A binder for this site on bacterial methylenetetrahydrofolate reductase has to deal with a mix of greasy side chains, charged residues and the backbone of a β-strand. Covering the nonpolar surface is favorable, but any polar group buried along with it gives up water and needs a new partner. The structures and binding effects described here all came from computer prediction, and none was measured.

Target: MGASVTPFYDPVELQIIKMQKKIKAGAKFFQTQAVYDPQILKNFKQKTEEHHIQTKILAGIIPLKSPGMANYMNKNVPGIHVPEEIIERLRKAQDKQKEGLKIAAELIQQIKEQNLADGVHIMAIGAEENVPLLLDLSNL

Starting 76-residue minibinder: MKFSALMKDKNGTVLFEGKYDKSPSELLKKLKKVKSLKPEDKEFLEEAFKTAEDEGTVVIIWLLGNTAVVYINFIR

Here is the predicted structure of the unmutated complex.
Amino acid sequence: MGASVTPFYDPVELQIIKMQKKIKAGAKFFQTQAVYDPQILKNFKQKTEEHHIQTKILAGIIPLKSPGMANYMNKNVPGIHVPEEIIERLRKAQDKQKEGLKIAAELIQQIKEQNLADGVHIMAIGAEENVPLLLDLSNL
Amino acid sequence: MKFSALMKDKNGTVLFEGKYDKSPSELLKKLKKVKSLKPEDKEFLEEAFKTAEDEGTVVIIWLLGNTAVVYINFIR
Repeated sequence: MGASVTPFYDPVELQIIKMQKKIKAGAKFFQTQAVYDPQILKNFKQKTEEHHIQTKILAGIIPLKSPGMANYMNKNVPGIHVPEEIIERLRKAQDKQKEGLKIAAELIQQIKEQNLADGVHIMAIGAEENVPLLLDLSNL
Repeated sequence: MKFSALMKDKNGTVLFEGKYDKSPSELLKKLKKVKSLKPEDKEFLEEAFKTAEDEGTVVIIWLLGNTAVVYINFIR
């Protein structure tokens, strides 16, 4: 069975404790809240290794449809942080939804190439028809 | 509910692919036949695919250089 974890929450040590408890309870893998900064995952992975946690982690991906969506999530969704540079990239884009897919594809590629997680789980939230394009952009 | 699965090795060679209807049982049979996967990795993939089905999400998983992609087509 899978369980949830939130790498952006501070202090991260509480997430480590939750993971240890859930592993004892039978969790086979963990899914993170959506991540927009690979450094958050890198730091989180280092913490799991320091605590000798050997589990599979799927990094959360939510493609952004607009800068408004990004601002809404920053304000209202616990554990999500979309960096300002990503929001500005969306503001400048002519096709914001397509730019959001490019951003998601870049994140997926970074996570894979830097081995920051064992995979991703993608929450397309009302835009499921764009998943094939996202997979193509991710070179998968 | 329908979903698609694809698994490639590290060289890009397709190990299996297919489309499934409502149940992952046929996918799990194919996973059992992939001898390069450890039992715990097969269990992980099974649980991740079930979770993806339950949540209506796409999962992309990297194991020993292999890539497994599962996504769910929501057709009404």

The starting design laid its second helix against target K28, F29 and K56, and paired its third strand with the backbone of target D118, V120 and I122. A script chose the swaps, and each variant was compared with the parent sequence, meaning the best design up to that point. Residues belong to the binder unless marked as the target's.

## Variant 1: E55Q/W62L

E55Q/W62L was predicted to be advantageous and became the parent sequence. On the helix, Q55 kept the hydrogen bond that E55 had made to target Q31. On the strand, W62 had covered target I111, K112, D118 and G119, whereas L62 lay against target L58. The pose moved, and V59 took over from V58 in pairing with target I122, suggesting that the strand had slid by one residue. Neither swap was tested alone.

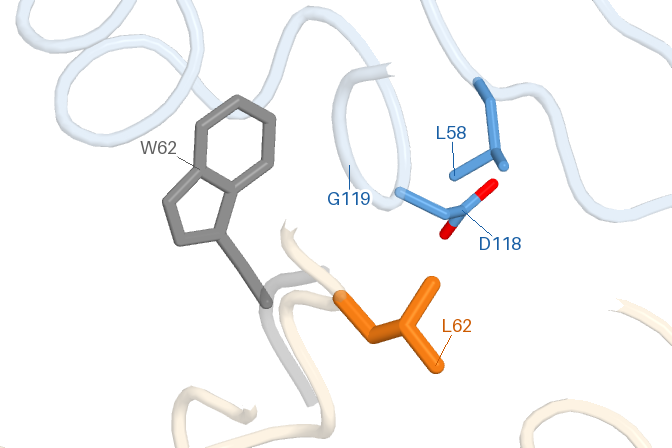
W62L near target L58, D118 and G119, with the old binder overlaid on the new pose, the old side chain gray, the new one orange and target residues blue. Each close-up shows one of several predicted models, with close polar atoms joined by dashes; the text follows the consensus of the predictions, so the two can differ.

## Variant 2: F44L

F44L was predicted to be very damaging. Leucine still reached target F29, K56 and L58, but lost the ring's contact with target D118. The binder shifted and Q55 let go of target Q31, so the broad aromatic face probably helped seat the whole helix.

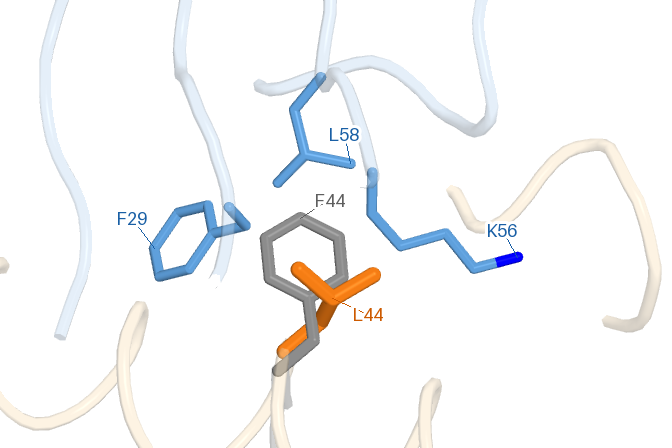
F44L near target F29, K56 and L58, with the old binder overlaid on the new pose.

## Variant 3: K8V/F44Q

The prediction for K8V/F44Q was severely damaging, with no reliable pose to inspect. K8, on the first strand, had only grazed target L140. Replacing the well-packed F44 with a polar amide was the likelier cause, though not isolated.

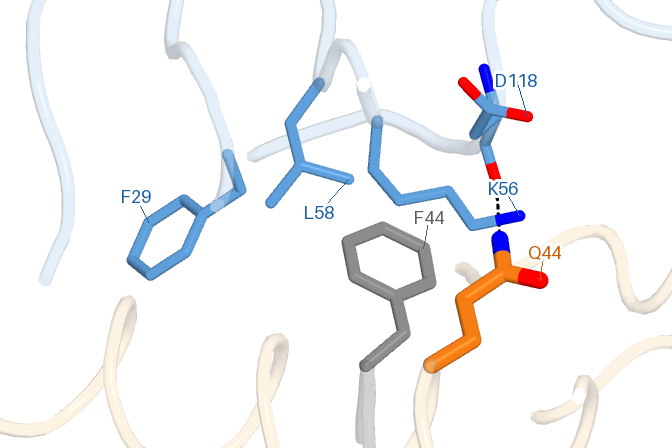
F44Q with target F29, K56, L58 and D118.

## Variant 4: E47L/V59P

Together, E47L/V59P was predicted to be highly damaging. L47 still rested on target K28 and F29, but lacked glutamate's hydrogen bond to the backbone of target M1. P59 lost valine's pairing with target I122 and its packing on target V131, and the pose changed. Proline has no backbone NH to donate, which may have disrupted the shared sheet.

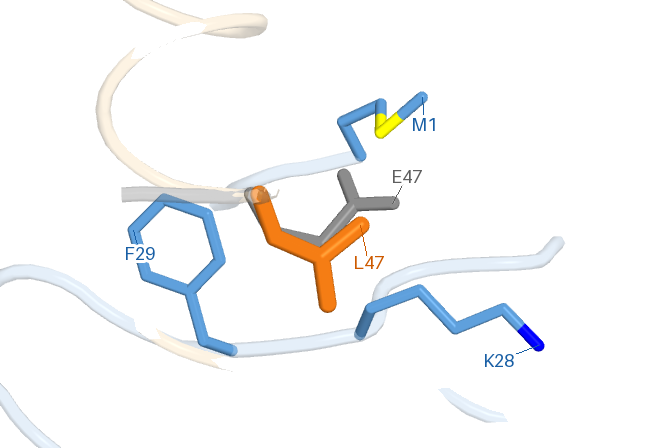
E47L with target M1, K28 and F29.

## Variant 5: A48D/F74M

A48D/F74M came out as strongly damaging in the prediction. A48 had sat against target F29, while aspartate hardly met target F29 or L58. In the C-terminal loop, M74 lost phenylalanine's contact with target E128. A carboxylate facing nonpolar residues was a plausible cost, but either swap could have contributed.

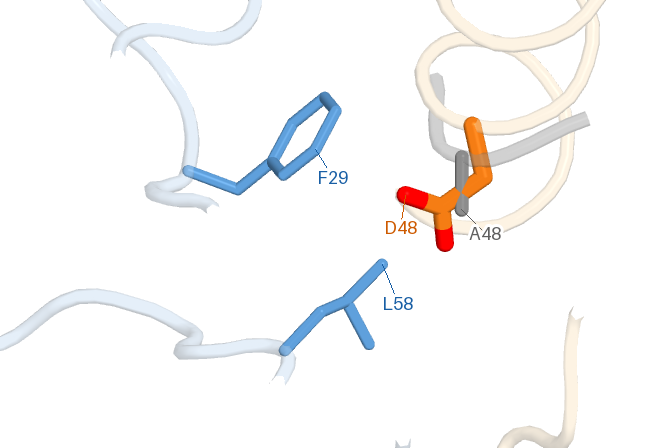
A48D with target F29 and L58.

## Variant 6: I60V/I61R

I60V/I61R was predicted to be very damaging, and no dependable complex emerged. I60 had leaned on target H121, while I61 had paired with target V120 and packed against it and target L140. Putting a long, charged arginine into that greasy spot looked more disruptive than trimming I60.

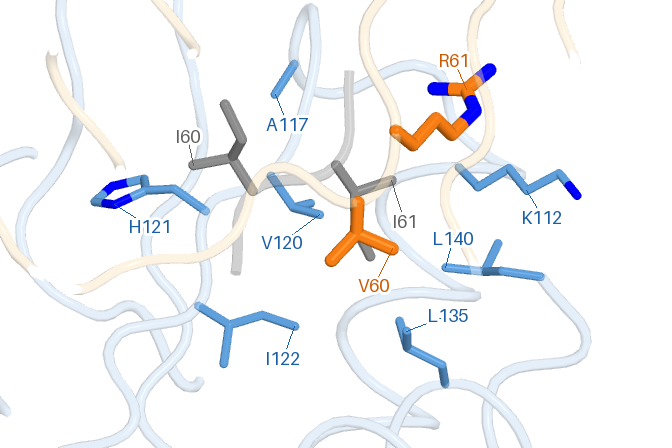
I60V/I61R with target V120, H121, I122, L135 and L140.

## Variant 7: F74I

F74I was predicted to be tolerated, leaving the parent sequence in place. Isoleucine touched target E128 as phenylalanine had, so this loop position apparently did not need a ring.

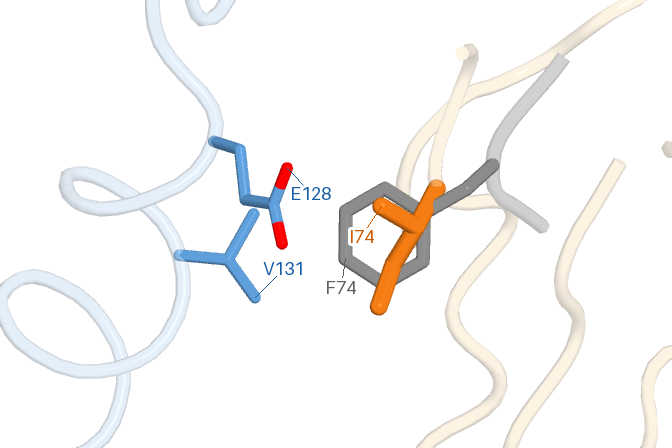
F74I with target E128 and V131.

## Variant 8: A48Y

On its own, A48Y was predicted to be severely damaging. Tyrosine added target L58 to alanine's contact with target F29, but its helix neighbors suffered: F44 left target D118, T51 left target F29, and Q55 lost its hydrogen bond. The ring probably took up more room than was available.

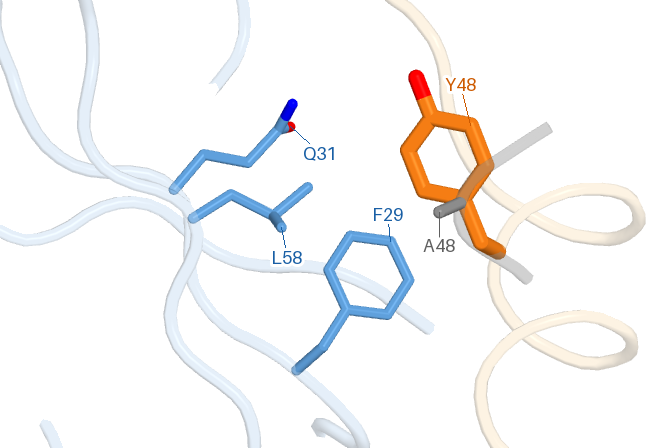
A48Y with target F29, Q31 and L58.

## Variant 9: T51L/V70L

Modelling marked T51L/V70L as damaging. L51 spread over target F29, Q31 and H121, but had no hydroxyl to keep threonine's bond to the backbone of target G2. On the fourth strand, L70 lost valine's contact with target L135. Either loss might have outweighed the extra packing.

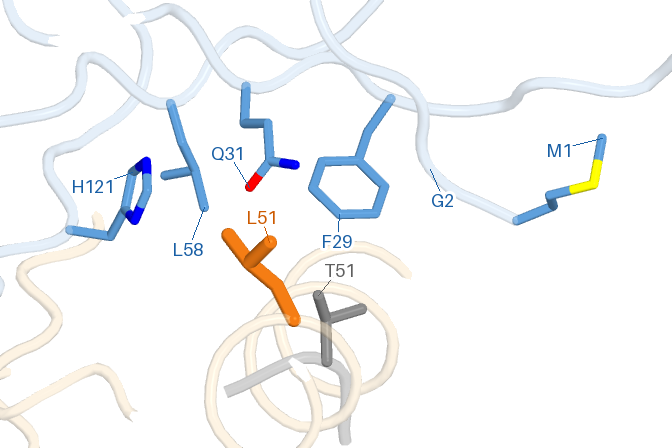
T51L with target G2, F29, Q31 and H121.

## Variant 10: I61Q/F74R

I61Q/F74R was predicted to be highly damaging and gave no trustworthy pose. Arginine might have suited nearby target E128, but glutamine put a polar group where I61 had met target V120 and L140. As with I61R, suspicion fell on position 61 without proof.

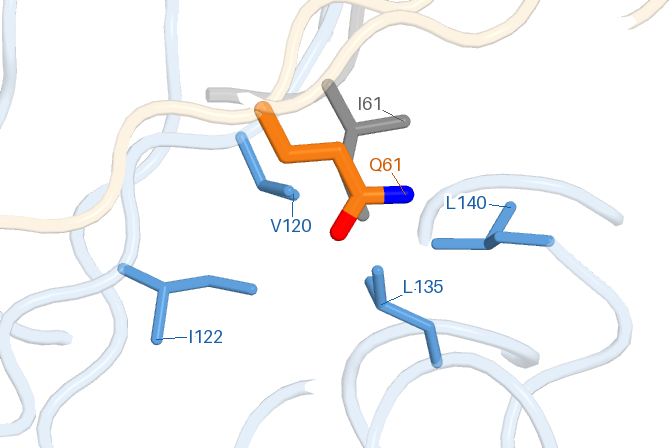
I61Q with target V120, I122, L135 and L140.

## Variant 11: V58N

V58N was predicted to be advantageous and was carried forward. Valine, at the start of the third strand, had simply packed on target I125. Asparagine kept that contact, added target M123, paired backbones with target I122, and hydrogen-bonded to the backbone of target A124 and I125. Its short amide seemed well suited to the exposed peptide groups of this target loop.

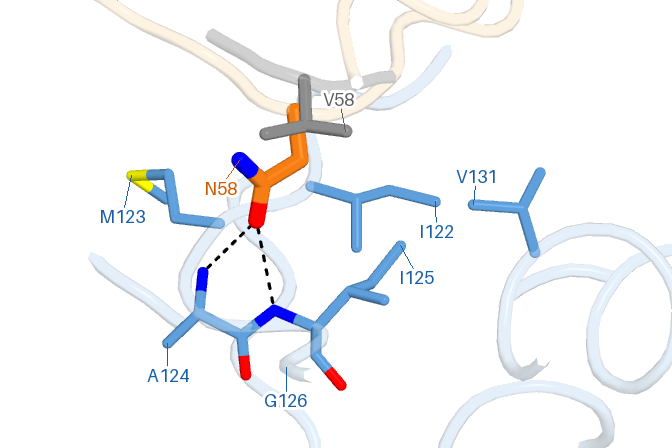
V58N with target I122, M123, A124 and I125.

## Variant 12: N58M

The predicted effect of N58M was damaging. Methionine gave up asparagine's hydrogen bonds and touched only target E128, supporting the idea that polar contacts had earned the previous gain.

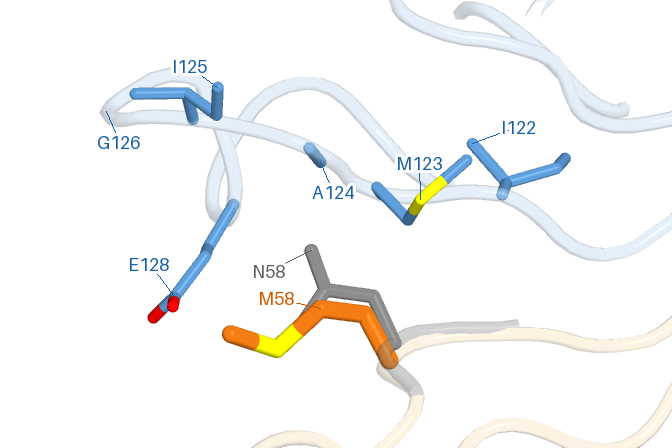
N58M with target I122, A124, I125 and E128.

## Variant 13: N58L/V59I

N58L/V59I was predicted to be strongly damaging. Leucine, though similar to asparagine in shape, kept only the packing on target I125. I59 retained valine's contacts with target I122 and V131 but lost target I125. The missing hydrogen bonds probably hurt, and extra bulk at 59 may have added to it.

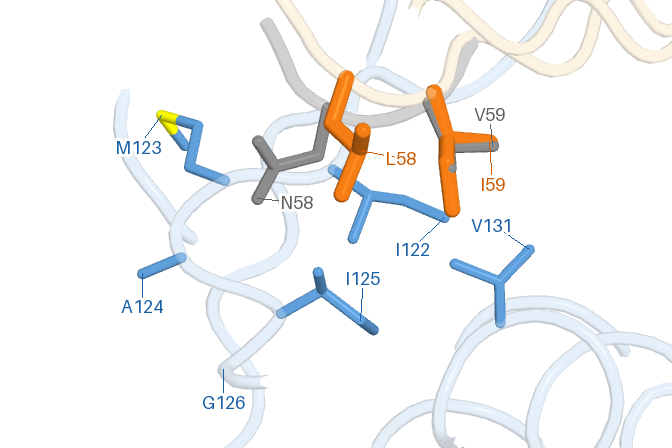
N58L/V59I with target I122, A124, I125 and V131.

## Variant 14: I61A

For I61A, the prediction was damaging. The backbone bond to target V120 survived, but side-chain packing on target I108, V120 and L140 vanished. Strand pairing evidently needed support from a sizeable hydrophobic group here.

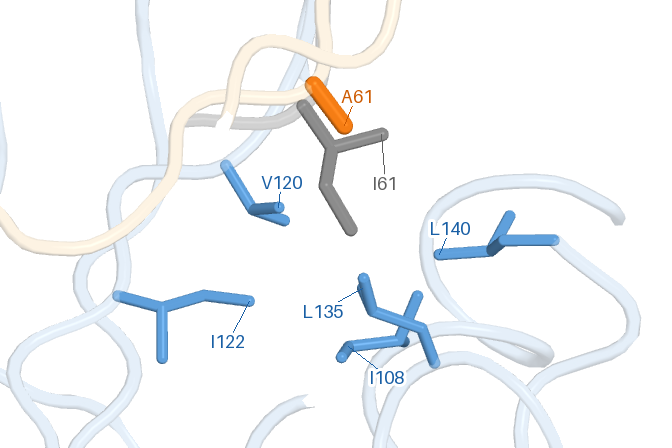
I61A with target I108, V120 and L140.

## Variant 15: V59A/L63F

V59A/L63F was predicted to be advantageous and became the new parent sequence. F63 kept leucine's contacts with target K112 and D118 and added target I111, G119 and L140, much of the patch W62 had originally covered. A59 stayed paired with target I122 but traded target I125 and V131 for target L135. I61 gained target I122 and L135, while N58 lost its hold on target I125. A larger ring at one end and less bulk at the other may have settled the strand, but their shares could not be separated.

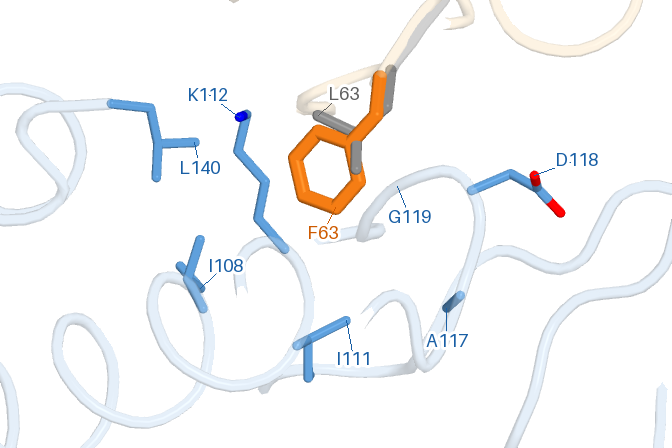
L63F with target I111, K112, D118, G119 and L140.

## Variant 16: T57I

T57I was tolerated according to the prediction, and was not kept. Both side chains packed on target H121 and M123 from the loop before the third strand, suggesting that the hydroxyl mattered little.

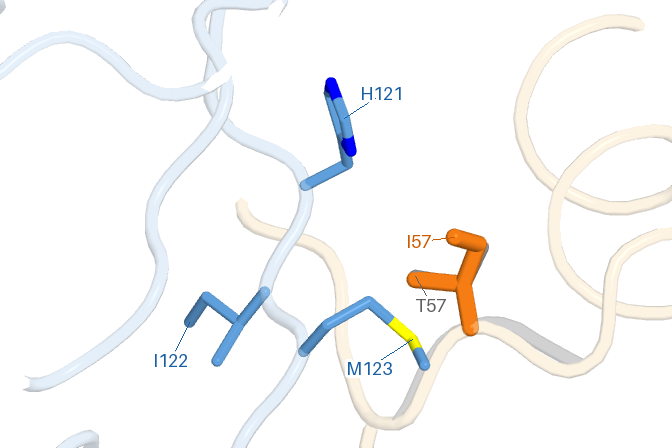
T57I with target H121 and M123.

## Variant 17: K22N

K22N was predicted to be tolerated but offered no gain. Neither residue at this loop position made lasting contact with the target. I75 and Y71 lost contacts elsewhere, at no evident cost.

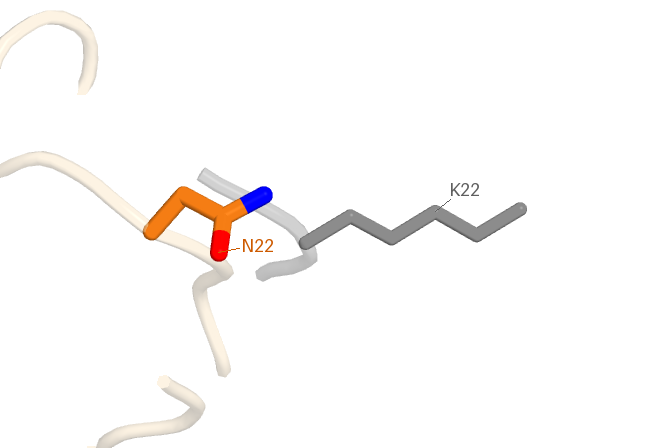
K22N, with the old binder overlaid on the new pose and no target residue close enough to draw.

## Variant 18: T57I/N73L

T57I/N73L was also predicted to be tolerated, and the parent sequence stayed. I57 kept target H121 but not target M123. On the fourth strand, L73 packed on target V131, which asparagine had only brushed, while I75 lost it, perhaps an even trade.

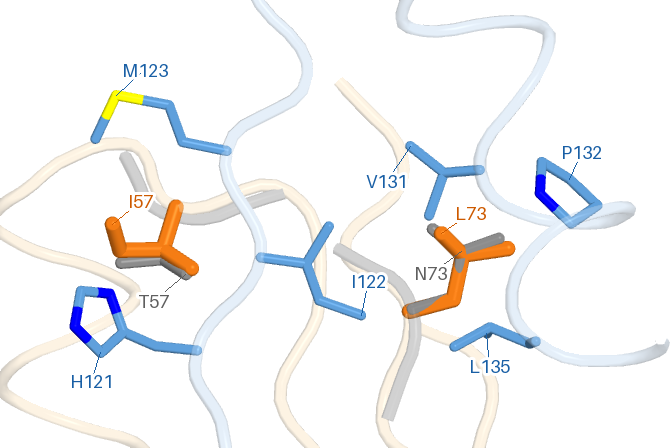
T57I/N73L with target H121, M123, V131 and L135.

## Variant 19: A59K

A59K was predicted to be damaging. Lysine kept alanine's contacts with target I122 and L135, but I61 lost its packing on both and on target I108. The long, charged chain probably interfered with its neighbor, and a new salt bridge from D41 to target K56 did not compensate.

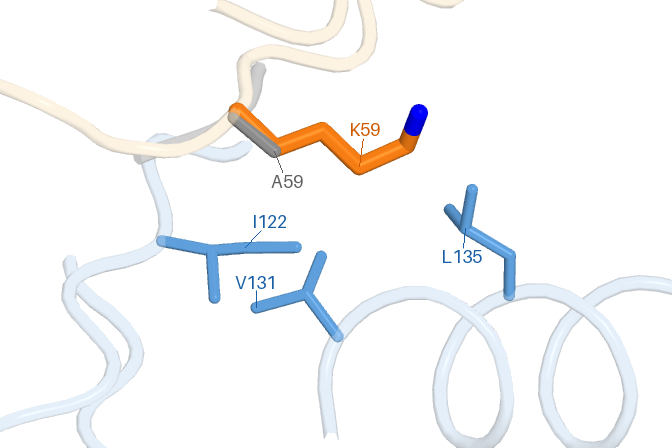
A59K with target I122, V131 and L135.

## What the target wants

The best design was variant 15, carrying E55Q/V58N/V59A/W62L/L63F. It had a confidently modelled interface and was predicted to be far better than the start.

Final sequence: MKFSALMKDKNGTVLFEGKYDKSPSELLKKLKKVKSLKPEDKEFLEEAFKTAEDQGTNAIILFLGNTAVVYINFIR

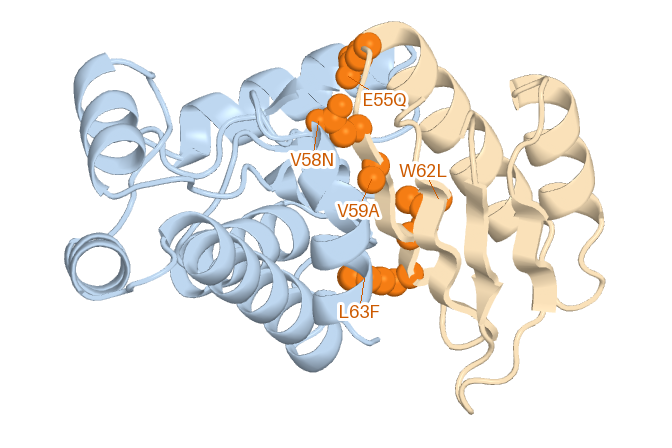
The final complex, with the target pale blue, the binder pale orange and the changed side chains as orange spheres.

The predictions favored a strand whose backbone paired with target I122, V120 and D118. Along it, they favored asparagine at 58 for the target loop's backbone, a substantial hydrophobic residue at 61, and a small residue at 59 combined with phenylalanine at 63. On the helix, they favored an aromatic F44 and a small A48 against target F29, with E47, T51 and Q55 supplying hydrogen bonds. Positions 22, 57, 73 and 74 accepted some change without benefit.

The predictions argued against shrinking 44 or 61, enlarging 48, making 58 hydrophobic, or placing lysine at 59. Less certainly, because these swaps came in pairs, they also argued against proline in the pairing strand and polar or charged groups at 44, 48 and 61.